Substitutions in a minibinder against a Bacteroidota RNA polymerase sigma-70 factor

Target sequence: MTENFPDIPISGNDEQYNVAIGRICNQYRVKLYRMALKVVKSPQTAGDIVQNVFLKLWEYRTQLSAIHNIEAWLYRVTKNELIDFLRKTAADNKLKHKLWEAMHAATSDTEEQVDGKYCRLIIDQAVNLLPPQRKLIYTLNRDKGLNYQQIADKLAISKHTVKNHLSLALRSIQQFVSGSMGLILLYLFR

Starting binder, 66 residues: MDPFEILEALIKNLFSLIVFFVKYGDDMTEEEKRETMKEMFDLYRAINKALKYLPKEADKEDDDDD

Predicted starting complex, target first:
Amino acid sequence: MTENFPDIPISGNDEQYNVAIGRICNQYRVKLYRMALKVVKSPQTAGDIVQNVFLKLWEYRTQLSAIHNIEAWLYRVTKNELIDFLRKTAADNKLKHKLWEAMHAATSDTEEQVDGKYCRLIIDQAVNLLPPQRKLIYTLNRDKGLNYQQIADKLAISKHTVKNHLSLALRSIQQFVSGSMGLILLYLFR
Amino acid sequence: MDPFEILEALIKNLFSLIVFFVKYGDDMTEEEKRETMKEMFDLYRAINKALKYLPKEADKEDDDDD
């Protein structure tokens, strides 16, 4: 049973399944496309991902009535396709470059992102634990956009000292996030 | 590439998967849950390894930028 599609056939022919899937596609295609486009930043690739999602729905057609929440099913399959895309691009020493491209594609959108909200919250907690001067240097660089030399001039310290504070901040943030995410995963899969 | 941006991207993707799992996990089969858990731990391992490939500038004497 699905929440939005009361005419989903329990057993039927391909014509009946085509009608049901066509209605699902019309309702969700644009939403899934926009979701995919945020990650891949390629209209062609986003379209291909969404088309693959609906092909998987067609392949699953005889079990449509067993899907309790079609929206959740569609988003899950779409997320899995996107995560697989990102993992394939992050497999070697080119990880930084490919993630940078994917990140720029995702961060140019105007839509609110729930995952961005949680990411900011955990990073903000890590930043609040930094020593005061290191937190200031982090804020000037990350929030105010000052480069290393501008920060060095503003605070009357060396550029080397600025670089050192930012490197230590990065390590502290990574360590805090690793601990916090590890606890979240343990909680989820207890 | 900016190391803070790399770390943020990995964190965002892991949170996206966690939020998806929390919202829709009850509608997943056991196989789907297991695969999603594997993906979450793969991203977690990537976060733990992210700084492995970043410059270690804290311990270098680097005056060439002046």

The site on the sigma-70 factor is largely helical. Binder helix 1 runs from target Y138 and R142 past D115, Y118 and C119, while helix 2 follows the target from L170 to F189. All structures and effects described here are computed predictions, not measurements. Each variant is built on and compared with the reference, the best design so far. Substitutions always refer to the binder.

The first variant combines L51F and E61G. In helix 2, L51 rests on target L170 and R171, whereas loop residue E61 has no stable contact. The pair is predicted to improve binding and becomes the reference. F51 meets target L170 and Q174, G61 makes no lasting contact, and binder D65 gains a hydrogen bond to the target K159 backbone. The larger ring may cover L170 better, though glycine could also contribute by loosening the tail.

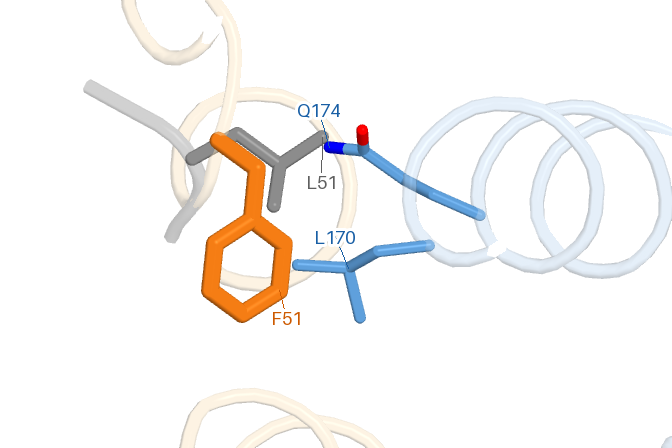
L51F beside target L170 and Q174, with the old side chain gray, the new one orange and target residues blue. Only one of the repeated predictions is pictured each time, with dashes for its possible hydrogen bonds; the text counts only contacts that most of the models share.

F41V shrinks a helix 2 residue that lies against target L185 and F189. Predicted binding is essentially unchanged, and the reference stays. The binder shifts, and V41 touches only F189, suggesting that a ring is dispensable here.

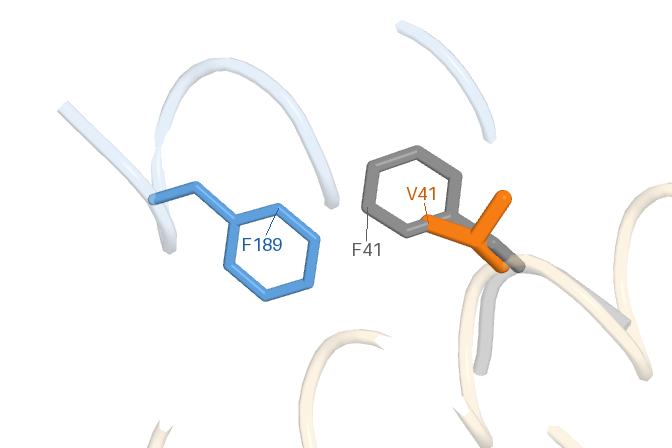
F41V with target F189.

In helix 1, V19F replaces a valine that only grazes target D115. This substitution is predicted to improve binding and is carried forward. In an adjusted pose, F19 reaches target V114, D115 and Y118, and binder K12 meets target G116, although the tail loses its polar links to target K159 and K163. The ring probably buries nonpolar surface that valine could not reach.

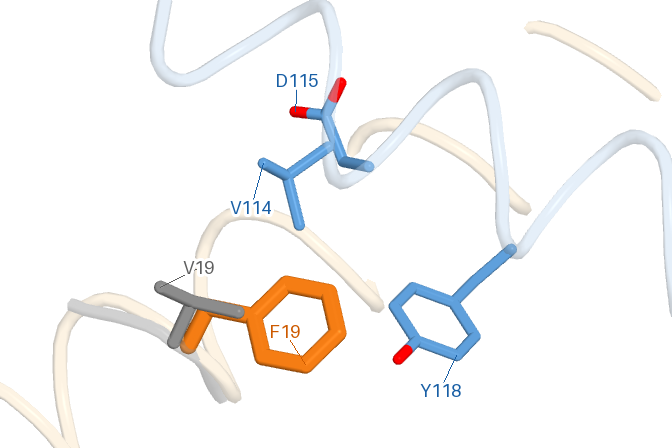
V19F with target V114, D115 and Y118.

L14K and E32R come next. L14 in helix 1 contacts target M181, and E32 in helix 2 brushes target W73 and R76. Together they are predicted to impair binding severely and are discarded. No reliable placement of the binder emerges, so new contacts cannot be assigned. Burying lysine against methionine could be costly, as could placing arginine near R76.

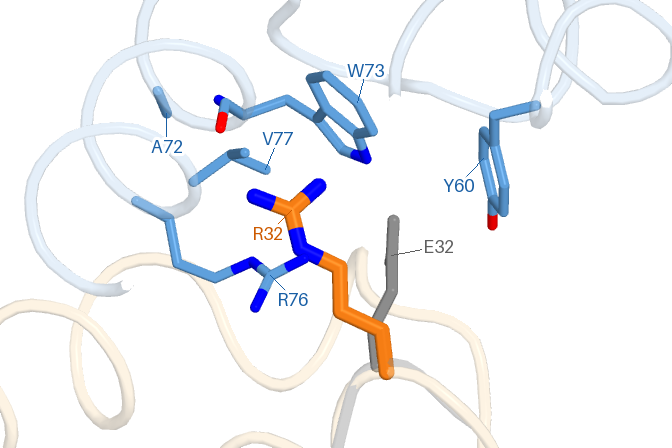
E32R with target Y60, A72, W73, R76 and V77.

Another variant pairs K12L with F19Y. K12 lies against target G116 and C119, and F19 against target V114, D115 and Y118. The combination is predicted to impair binding greatly, leaving the reference in place. As the binder moves, L12 hardly reaches C119 and Y19 retains only D115. Both positions lose packing, and either loss could be responsible.

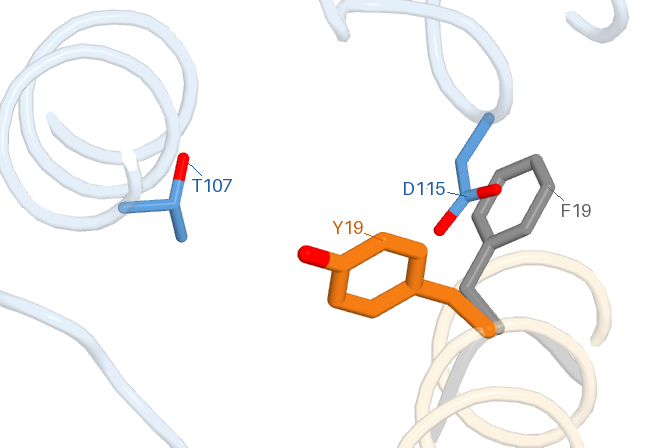
F19Y with target T107 and D115.

F4Y and L14F both enlarge helix 1 residues. F4 sits among target Y138, R142, L166, A169, L170 and I173, while L14 touches target M181. The variant is predicted to impair binding strongly and is dropped. Y4 keeps Y138 and R142 and hydrogen-bonds to target N141, but leaves the aliphatic residues. F14 adds target L185 to its contacts. The hydroxyl may draw the ring out of its pocket, or the bulkier F14 may displace the helix.

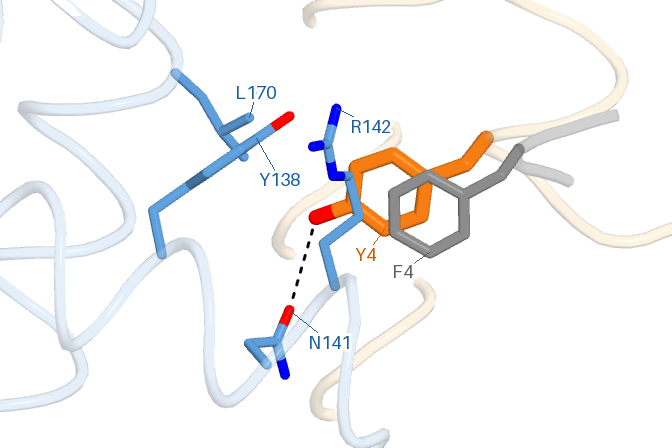
F4Y with target Y138, N141, R142 and L170.

F4W alone alters the ring in that same pocket, between target Y138 and L170. It is predicted to impair binding sharply, so F4 stays. W4 loses target L166 and A169, and in the shifted pose binder L7 leaves target I173 and Q174 while binder E8 leaves target I123. The indole seems too large to fit without disturbing neighboring packing.

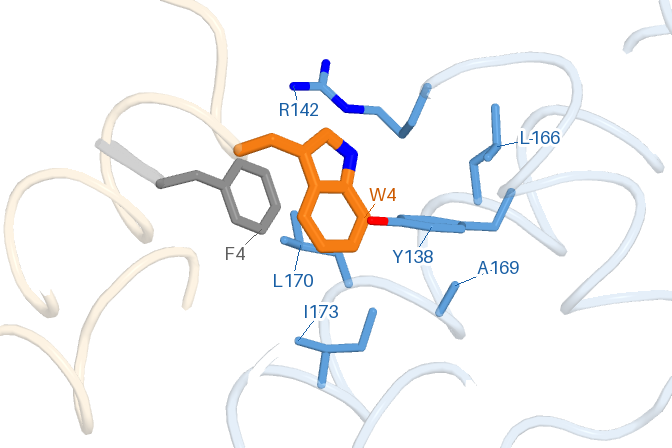
F4W with target Y138, R142, L166, A169, L170 and I173.

F15Q and Y44F involve both helices. F15 contacts target D115, Y118, C119, M181 and I184. Y44 lies along target S178, M181, G182 and L185 and hydrogen-bonds to the S178 backbone. This pair is predicted to impair binding substantially and is not kept. The binder adopts a different pose, with Q15 hydrogen-bonding to the backbone of target R120 and I122. F44 retains its packing partners but lacks the hydrogen bond. Losing a buried ring and a polar anchor plausibly explains the result, though their shares are unknown.

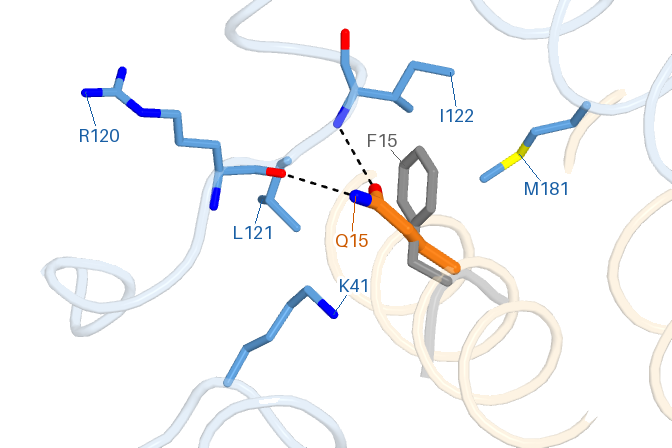
F15Q with target K41, R120, L121, I122 and M181.

F19Y now appears by itself, adding a hydroxyl to the ring that covers target V114, D115 and Y118. It is predicted to impair binding, and the reference holds. Y19 moves to target E111, and binder K12 loses target G116. The hydroxyl probably suits the original patch poorly. The greater penalty of the earlier pair suggests that K12L added a cost of its own.

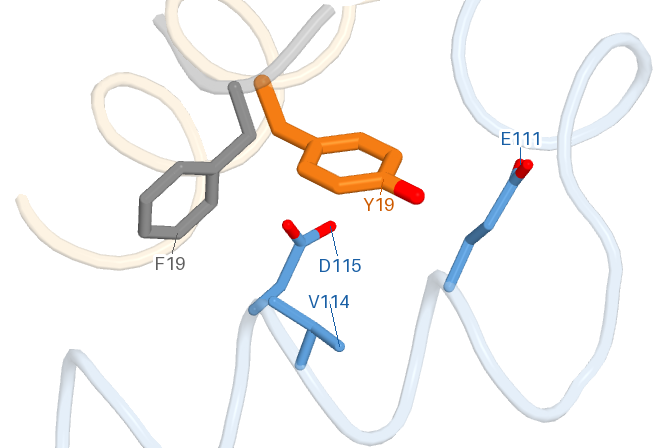
F19Y with target E111, V114 and D115.

I47V shortens a helix 2 residue whose backbone hydrogen-bonds to target Q174. The change is predicted to impair binding and is set aside. That bond survives a shift in pose, and binder Y24 gains contact with target Y75, so the contacts do not explain the outcome.

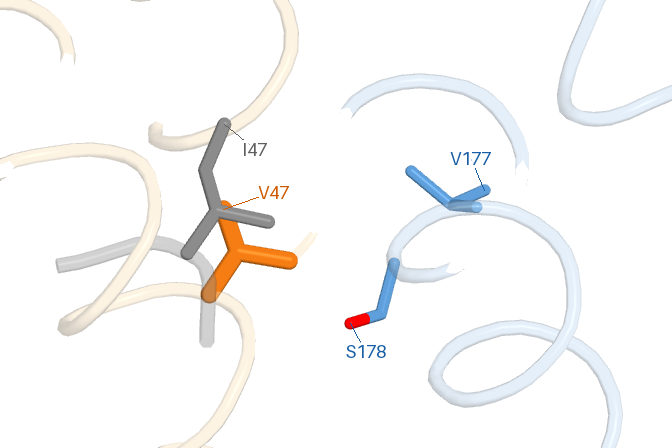
I47V with target V177 and S178.

At the binder's C terminus, D66S replaces a residue with no persistent target contact. Binding is predicted to stay about the same, and the reference is retained. S66 is likewise unengaged, which may be why removing the side-chain charge matters little.

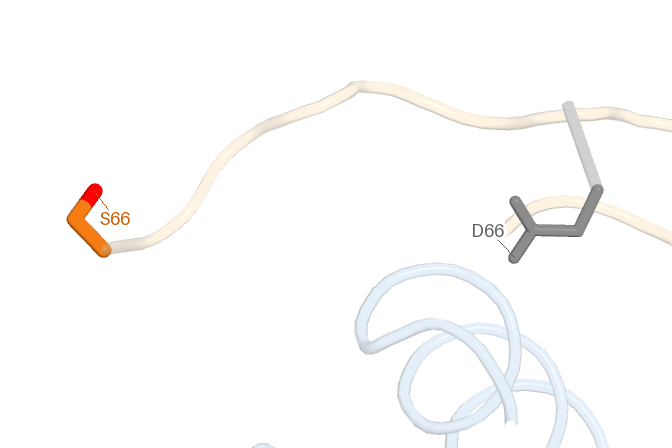
D66S, with no target residue near enough to be drawn.

A9E is combined with the reversion F51L. A9 in helix 1 touches target M103, and F51 touches target L170. The two are predicted to impair binding heavily and are not adopted. In the altered pose E9 finds no stable partner, while L51 meets target L170, R171 and Q174. A carboxylate is probably a poor neighbor for methionine, but the lost ring may matter too.

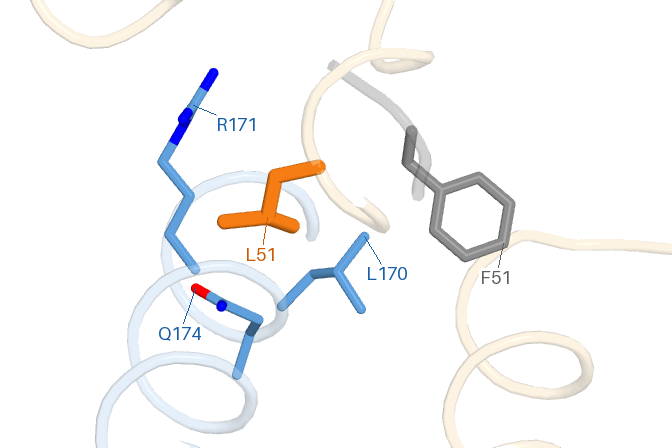
F51L with target L170, R171 and Q174.

E39M and K49E both fall in helix 2, where E39 hydrogen-bonds to target N80 and K49 skims target Q174. Little change in binding is predicted, so the reference stands. The pose moves, and neither new side chain holds a target contact. The original interactions appear to be peripheral.

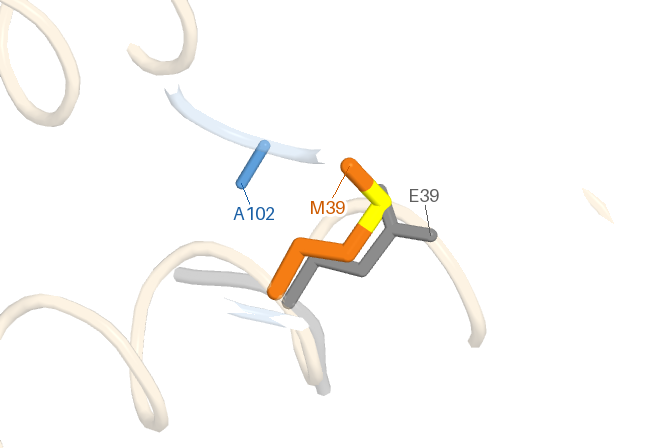
E39M with target A102.

E39F replaces the same partner of target N80, this time with K60E, at a helix 2 residue that rests on target N164. This variant is predicted to impair binding and is rejected. F39 has no lasting contact, and E60 only just reaches target K159. Since the N80 bond was lost with little effect in the previous variant, the likelier causes are the bulky ring or the charge reversal at position 60.

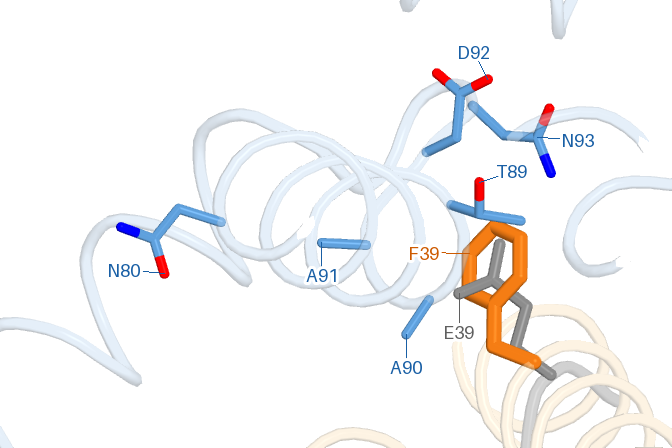
E39F with target N80 and residues T89 to N93.

F51L returns alongside E57Q. F51 contacts target L170, while E57 in helix 2 forms a salt bridge with target R134 and touches target L168. The pair is predicted to impair binding, and neither substitution is kept. L51 meets target L170 and R171, but Q57 disengages. The lost salt bridge may contribute. Both reversions to leucine also fit a preference for F51, although neither isolates it.

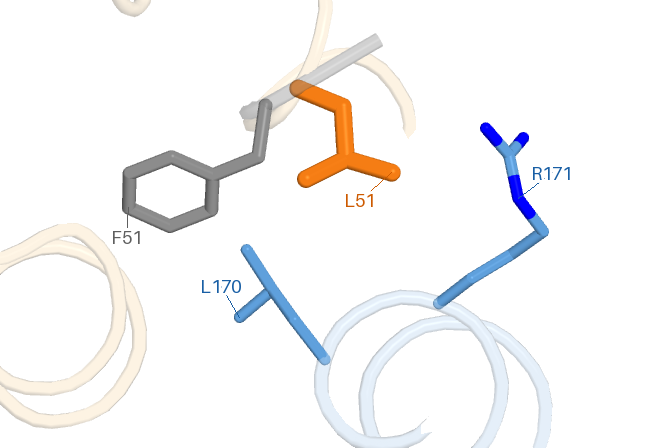
F51L with target L170 and R171.

F21Y and P55I change one residue in each helix. F21 lies against target F189, and P55 makes only glancing contact with target L168 and R171. Together they are predicted to improve binding, giving a new reference. Y21 keeps F189, I55 settles on target L170 and R171, and binder N48 gains a hydrogen bond to target Q174. Meanwhile, the shift takes binder F4 away from target L166 and L170. Isoleucine may add nonpolar contact and steady the helix by restoring a backbone NH, but F21Y could share the credit.

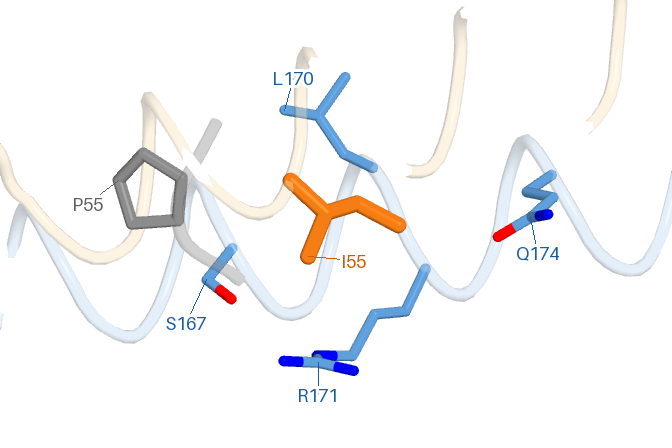
P55I with target S167, L170, R171 and Q174.

This design is the best overall. It carries V19F, F21Y, L51F, P55I and E61G, has a confidently modelled interface, and is predicted to bind far better than the starting binder.

Final sequence: MDPFEILEALIKNLFSLIFFYVKYGDDMTEEEKRETMKEMFDLYRAINKAFKYLIKEADKGDDDDD

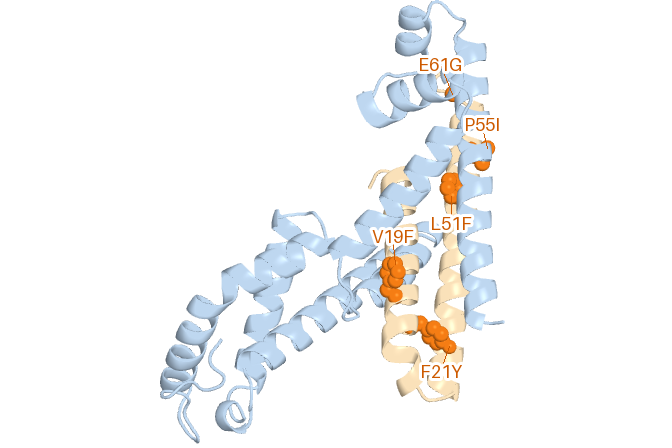
The final complex, with the target pale blue, the binder pale orange and side chains that differ from the start as orange spheres.

For this target, the predictions favor a mostly nonpolar face across two helices. In helix 1, single substitutions support phenylalanine at position 4, against target Y138 and R142, and at position 19, against target V114 and Y118. Between them, binder I11, L14, F15 and I18 cover target C119, I123, M181 and I184. In helix 2, binder M37, M40 and F41 cover target L185 and F189, with valine tolerated at 41, and isoleucine is preferred to valine at 47. Binder F51 and I55 provide hydrophobic packing along target L170 to V177, though their support comes from paired changes. Polar anchors in the model include binder Y44 and N48 at target S178, and salt bridges from binder D2, D59 and D62 to target R142, R171 and K159, respectively.

The predictions disfavor tryptophan at 4 and tyrosine at 19. Paired changes also caution against tyrosine at 4, leucine at 12, and charged or polar side chains at 9, 14 and 15. Position 66 appears tolerant, as do 39 and 49 for the methionine and glutamate tried together.